# Designing a minibinder against a Corynebacterium durum DUF6985 protein

The target was a DUF6985 domain-containing protein from Corynebacterium durum.

Target sequence: MQEMSEVSIPGVGHFAFEEVWDEYTSADVVVPGFGGLEGHFYMAGNVLDAAGLDRIGAAITAFLSPRVDFIAHATPYVFQQYQDWRTIGQEEGWGEYLPSLSQPELVWDLVQIGNEFQIVWDETFGGEVYIKVACSCEWDVEDGLILVFKGGSSLCTVGFGADALLNKDGSIYQPL

Starting binder: SGLSRQGAKNMRDRMEKRGFTEEEIQELLEIIGEAREANAETETKPQRIKRNLDILDDALARR

In silico complex, binder last:
Amino acid sequence: MQEMSEVSIPGVGHFAFEEVWDEYTSADVVVPGFGGLEGHFYMAGNVLDAAGLDRIGAAITAFLSPRVDFIAHATPYVFQQYQDWRTIGQEEGWGEYLPSLSQPELVWDLVQIGNEFQIVWDETFGGEVYIKVACSCEWDVEDGLILVFKGGSSLCTVGFGADALLNKDGSIYQPL
Amino acid sequence: SGLSRQGAKNMRDRMEKRGFTEEEIQELLEIIGEAREANAETETKPQRIKRNLDILDDALARR
Repeated sequence: MQEMSEVSIPGVGHFAFEEVWDEYTSADVVVPGFGGLEGHFYMAGNVLDAAGLDRIGAAITAFLSPRVDFIAHATPYVFQQYQDWRTIGQEEGWGEYLPSLSQPELVWDLVQIGNEFQIVWDETFGGEVYIKVACSCEWDVEDGLILVFKGGSSLCTVGFGADALLNKDGSIYQPL
Repeated sequence: SGLSRQGAKNMRDRMEKRGFTEEEIQELLEIIGEAREANAETETKPQRIKRNLDILDDALARR
């Protein structure tokens, strides 16, 4: 019989351990900031003091009760990433399938917002909690689009690839 | 190295939208992962994107 461990996140609920990835995973929740998308949180198993758990709970709560429109705030940066990749694709002999968009908001037609939200704890930045939202997109079929929310509520990075977190200069847009 | 967890999920999402079967998806993910590892030191990101798209386009042509 395999023993399952759980961790309780204050104000949020229980995360179950998933042995395949050595991660704690929440139940599915509805995410108002992404139009009611259903998804779940996950985090590595190495975050376990009480202050850390409180910060994680606060970040999740903020993410689920956003005070700003996540999509509207991200749109100009996602559109910039799309345009930059479209230019590169044309120069590199691919990308003719990427349409010219008449409005920046149409970029979201080329994106599938992911349903797995990664909780990242960065002790080198004062122990702040980040929530990473990985999205697939038509212009970067492998690395995709990554949205990072500082403290769960403040868009701090629009980037790509599994290692995206913070840009060195503190800007939101990760250059290509 | 090979295809990351997020890279595999992204490629799977794309393949699902294109209607590939689970068997086809598993086969394609192995091909892409092996290619990623084989070219990790020499391939630029724009070249990697093109290679992945070519792999998918070739697979679509065979359907």

All structures and outcomes here were computed predictions, untested by experiment.

## Around the target's acidic loop

The first candidate was Asn10His. In helix 1, the binder's Asn10 touched target Ser136 and hydrogen-bonded to the backbone of Glu142 and Asp143. Carrying this swap, the binder was predicted to be far weaker. The model could not place it reliably, perhaps because a ring fitted poorly where the small amide had been.

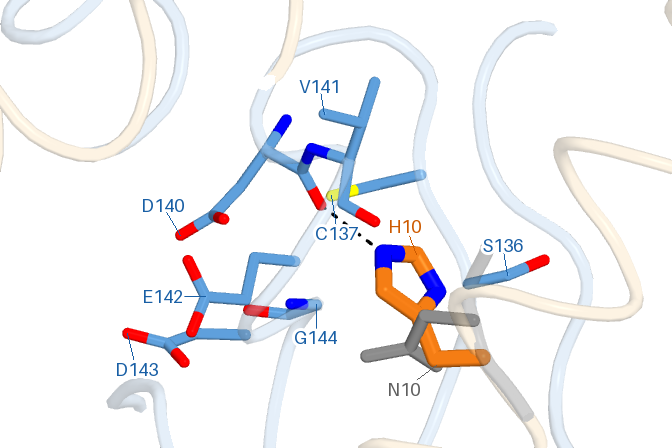
Asn10His near target Ser136, Glu142 and Asp143, with the old side chain gray, the new one orange and target residues blue. The close-ups each come from a single predicted structure, whose polar contacts are dashed; the text counts only contacts that most of the models share.

Arg36Leu replaced a helix 2 salt bridge partner of target Glu142. With it in place, the binder was expected to bind much worse. Leucine still touched Glu142, but the missing charge pairing probably mattered.

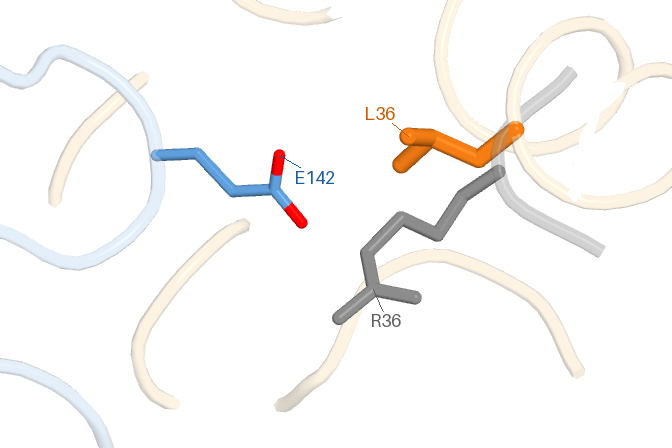
Arg36Leu beside target Glu142.

Lys45His changed a helix 3 residue that lay against target Trp85 and formed salt bridges with Asp140 and Asp143. The predicted verdict was an improved binder, and the swap was kept. Histidine hydrogen-bonded to both aspartates, retained Trp85 and reached Phe160, so its polar ring seemed to suit this mix of acids and aromatics.

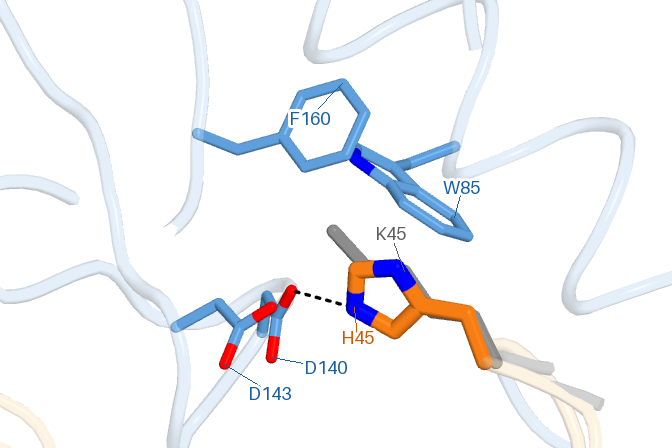
Lys45His among target Trp85, Asp140, Asp143 and Phe160.

Arg14Glu came with Arg36Ala. These binder arginines formed salt bridges with target Glu138 and Glu142, respectively. According to the model, the pair likely diminished binding greatly. Glu14 kept only a contact with target Val141, and Ala36 had no stable partner. Losing positive charge beside an acidic loop was a plausible cause, though neither swap could be blamed alone.

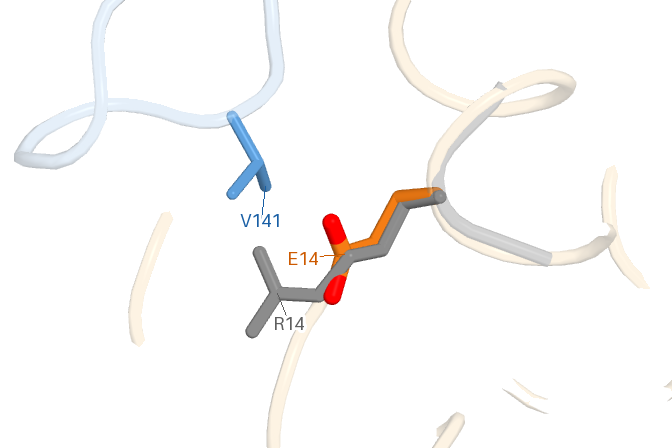
Arg14Glu near target Val141, with the old binder laid onto the new pose.

Met11Leu altered a helix 1 residue resting on target Val141 and Glu142. Carrying it, the binder was predicted to be stronger, and this candidate became the best design so far. Leucine kept both contacts and gained a backbone-to-backbone hydrogen bond with Val141, suggesting that the shorter side chain let the helix settle closer.

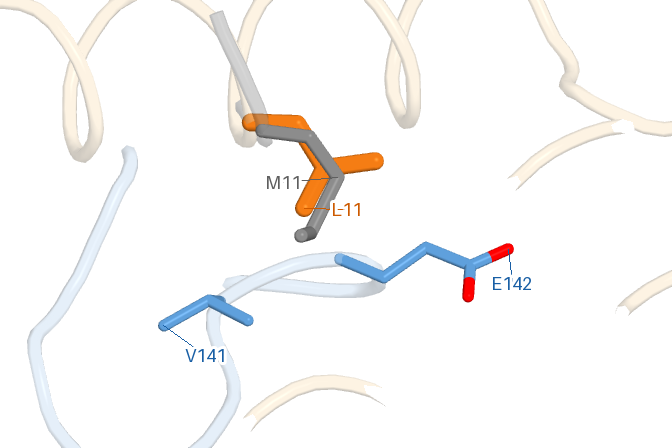
Met11Leu against target Val141 and Glu142.

Asn10Thr was combined with Asn52Arg. The binder's Asn10 hydrogen-bonded to the backbone of target Glu142 and Asp143, and its Asn52 hydrogen-bonded to Glu142 from helix 3. With both swaps in place, predicted binding was far worse. No trustworthy pose emerged. Threonine may have been too short or arginine too bulky, but their effects could not be separated.

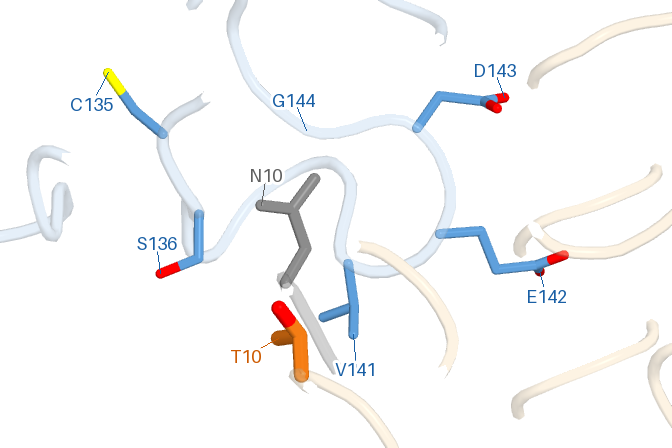
Asn10Thr near target Ser136, Glu142 and Asp143.

## Helix 1 and the target's strands

Arg5Glu was paired with Leu56Asn. The binder's Arg5 lay against target Trp21 and Tyr42 and formed salt bridges with Glu23 and Glu116, while Leu56 only grazed target Val141. The computed verdict was a severely impaired binder. Its placement was uncertain. Glu5 might have repelled the target's glutamates, and a polar Asn56 might have unsettled helix 3.

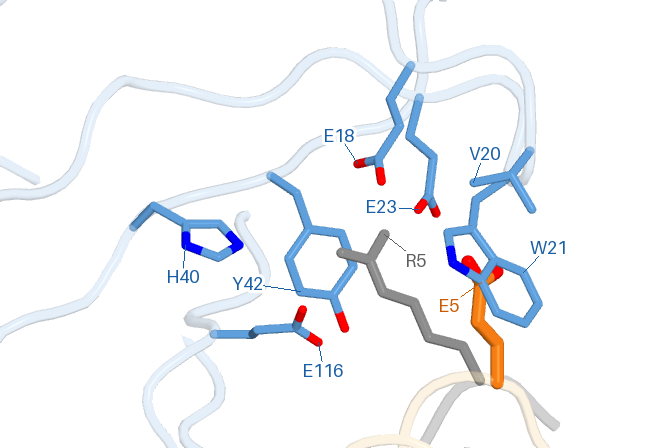
Arg5Glu near target Trp21, Glu23, Tyr42 and Glu116, with the variant laid onto the earlier design's pose.

Lys9Tyr replaced a binder residue that just brushed target Asn115 and Glu116. The model suggested essentially no effect on binding, so the lysine stayed. Tyrosine lay along target Gly114, Asn115 and Glu116 and hydrogen-bonded to Asn115, but losses elsewhere, including binder Lys17's salt bridge to target Glu138, may have offset this.

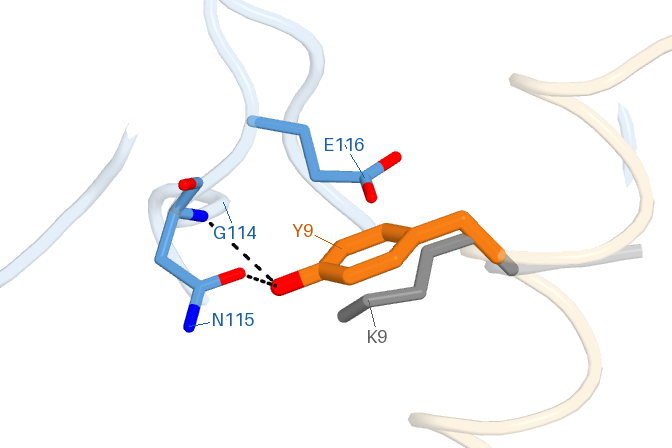
Lys9Tyr beside target Gly114, Asn115 and Glu116.

## Beside the target's Glu142 and Trp94

Leu3Tyr changed a binder loop residue that leaned on target Glu142. Carrying it, the binder was modelled as much weaker. Tyrosine still touched Glu142, while binder Arg14 lost contacts with target Gln112 and Ser136. The larger ring may have shifted helix 1, though the local contacts explained little.

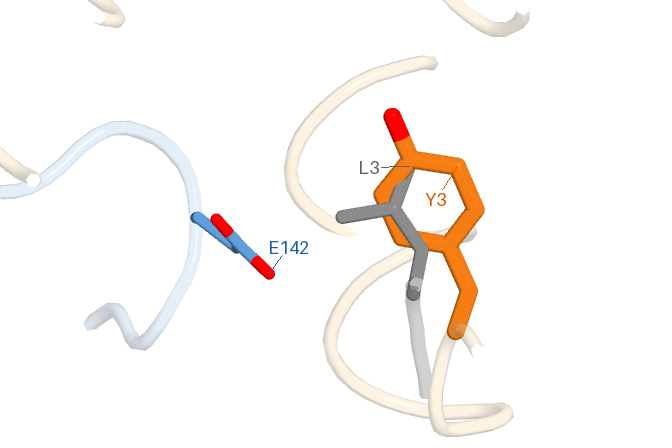
Leu3Tyr beside target Glu142.

Lys50His altered a helix 3 residue lying against target Trp94. With this swap, the binder was predicted to bind worse. Histidine kept that contact, while helix 1 lost links to target Gln112 and Asp143. Why such distant contacts changed was unclear.

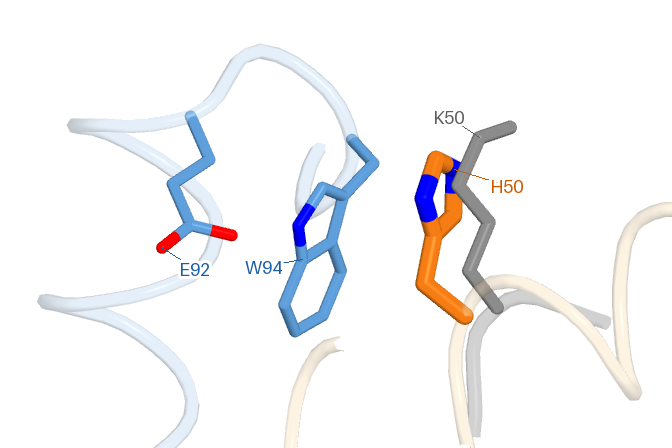
Lys50His near target Glu92 and Trp94.

Arg48Lys exchanged the helix 3 residue that formed salt bridges with target Glu142 and Asp143. The predicted verdict was a badly impaired binder. Lysine kept both bridges, but binder Asn10 and Leu11 lost hydrogen bonds to the loop's backbone. Arginine's broad, flat head may have held the loop in a way that charge alone could not.

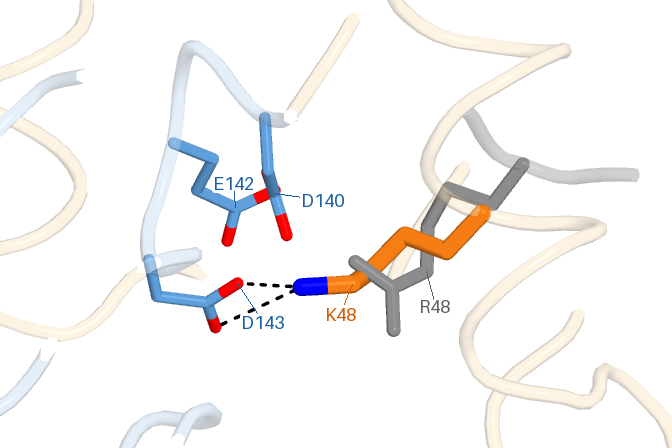
Arg48Lys near target Asp140, Glu142 and Asp143.

## Along the face of helix 1

Gln6Leu replaced a binder residue that touched target Ala134 and Ile146 and hydrogen-bonded to the backbone of Asp143. By the model's account, binding likely stayed about the same, and the swap was not kept. Leucine nestled against target Asp143, Ile146, Gly161 and Ala162, perhaps trading hydrogen bonding for nonpolar contact.

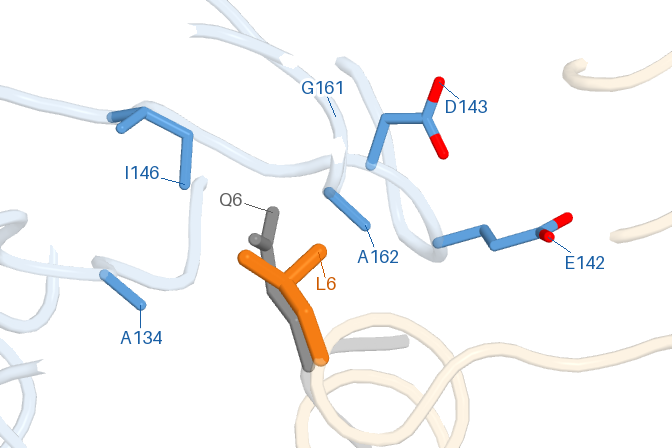
Gln6Leu among target Ala134, Asp143, Ile146, Gly161 and Ala162.

Gln6Arg put a long, charged side chain into that same site by target Ala134 and Ile146. Carrying it, the binder was expected to be weaker. Arginine hydrogen-bonded to target Gln118, but binder Arg5 and Arg14 lost contacts. This partly nonpolar site seemed to accommodate glutamine or leucine more easily.

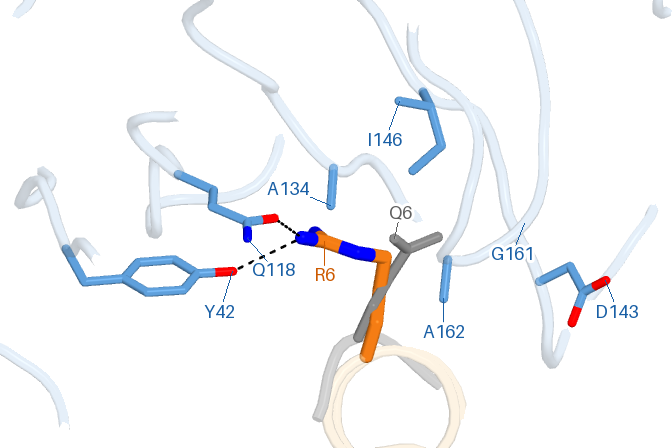
Gln6Arg near target Gln118, Ala134 and Ile146.

Lys9Arg revisited the binder position that skimmed target Asn115 and Glu116. With it in place, the binder was predicted to bind about as well, and the design stood unchanged. Arginine rested against Glu116 without a salt bridge. As with tyrosine, the result suggested a tolerant position.

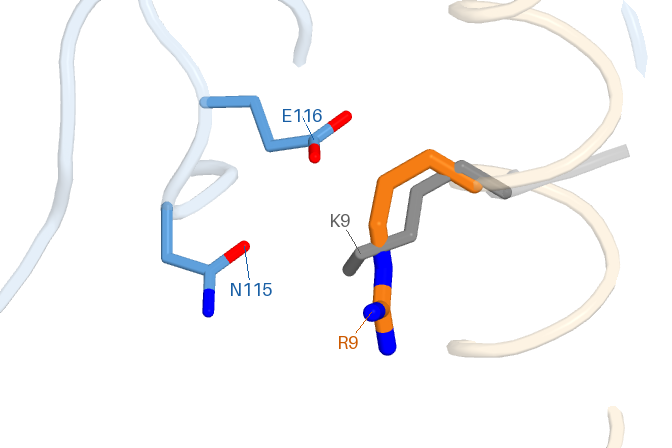
Lys9Arg beside target Asn115 and Glu116.

Arg14Tyr replaced a binder residue that hydrogen-bonded to target Gln112 and Ser136, touched Cys137 and Val141, and formed a salt bridge with Glu138. The computed verdict was an equivalent binder, so arginine remained. Tyrosine kept only the Val141 contact, implying that positive charge was dispensable here when a ring took its place.

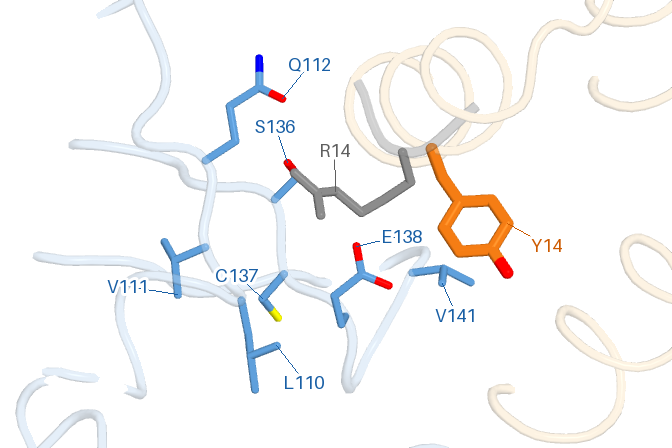
Arg14Tyr near target Gln112, Ser136, Glu138 and Val141.

Gly7Ser added a side chain where the binder hardly met target Glu142. The model indicated no real change in binding, and the swap was dropped. Serine hydrogen-bonded to the Glu142 backbone, but binder Leu11 lost its bond to target Val141, possibly cancelling the gain.

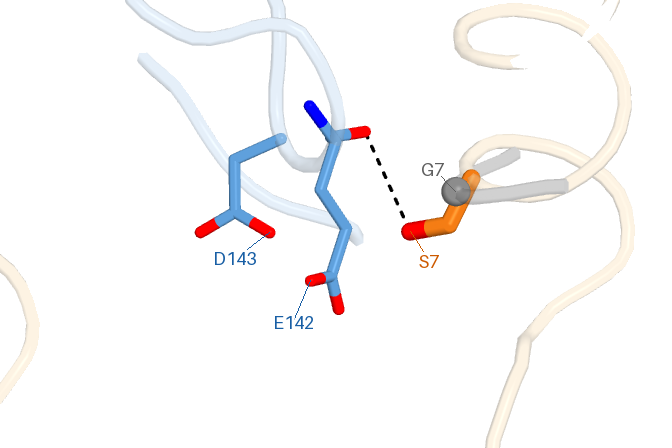
Gly7Ser beside target Glu142 and Asp143.

Arg5Gln came with Asn10Gln. The binder's Arg5 paired with target Glu23 and Glu116, and Asn10 gripped the backbone of target Glu142 and Asp143. Carrying both swaps, the binder was predicted to be far weaker. Gln5 kept only target Trp21, while the longer Gln10 bonded to the backbone of target Cys135 and Ser136 instead. Either the lost salt bridges or the redirected amide could have been responsible.

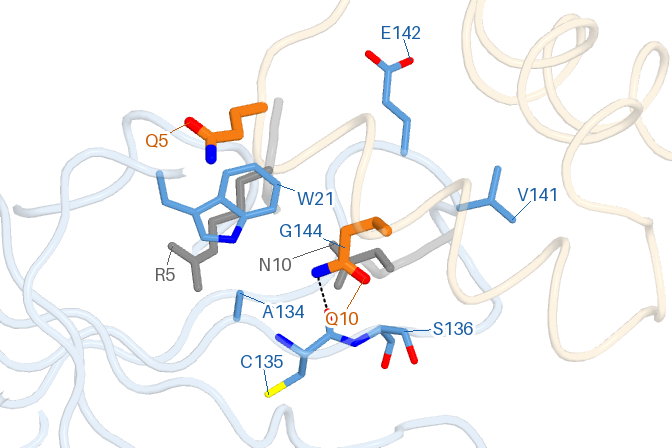
Asn10Gln and Arg5Gln near target Trp21, Cys135, Ser136 and Glu142.

## Near the target's Glu138 and Tyr97

Arg14Trp was combined with Asp57Leu. The binder's Arg14 reached target Gln112, Ser136, Glu138 and Val141, whereas Asp57 in helix 3 had no lasting target contact. With both in place, the binder was predicted to bind better, and both were kept. Trp14 lay against Val141 and hydrogen-bonded to Glu138, while Leu57 met target Tyr97. Either could have helped by covering nonpolar surface, and neither was tested alone.

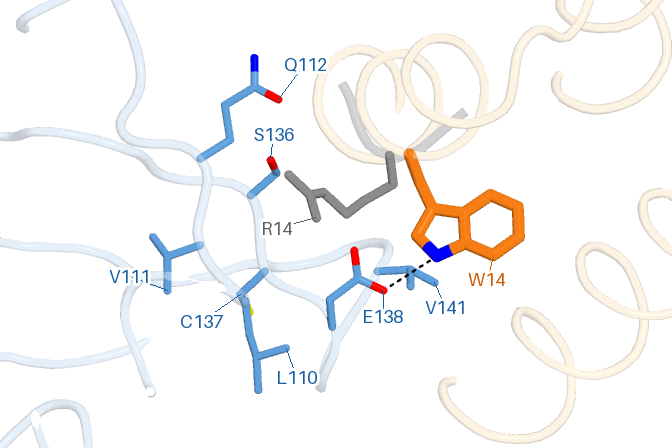
Arg14Trp near target Gln112, Ser136, Glu138 and Val141.

That candidate was the best overall. It carried Lys45His, Met11Leu, Arg14Trp and Asp57Leu, and was predicted to bind far better than the starting design, with a confidently modelled interface.

Final binder: SGLSRQGAKNLRDWMEKRGFTEEEIQELLEIIGEAREANAETETHPQRIKRNLDILLDALARR

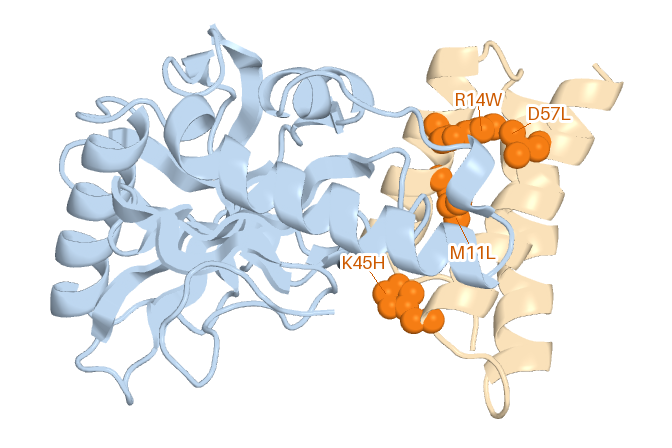
The final complex, with the target pale blue, the binder pale orange and side chains that differ from the start as orange spheres.

## What this target wants

The predictions favored a binder that surrounded the target's acidic loop from Glu138 to Asp143. Binder Arg36 and Arg48 supplied salt bridges, and even lysine was a poor substitute at 48. Asn10 and Asn52 supplied hydrogen bonds, and His45 linked the target's aspartates to its aromatic residues. Farther away, binder Arg5 paired with target Glu23. Every candidate that changed position 5 or 10 fared far worse, although most carried a second swap.

The model also favored nonpolar cover. Binder Leu11 and Trp14 lay on target Val141, while Pro46, Ile49, Lys50, Leu53 and Leu57 covered the target's Trp85, Ile88, Trp94 and Tyr97. The support for Trp14 and Leu57 was joint.

Binder positions 7 and 9 tolerated the swaps tried, and position 6 accepted leucine, but their new contacts brought no predicted gain. The predictions argued against tyrosine at 3, arginine at 6, histidine at 10 or 50 and, less certainly, glutamate at 5 or 14, where it would face the target's own acids.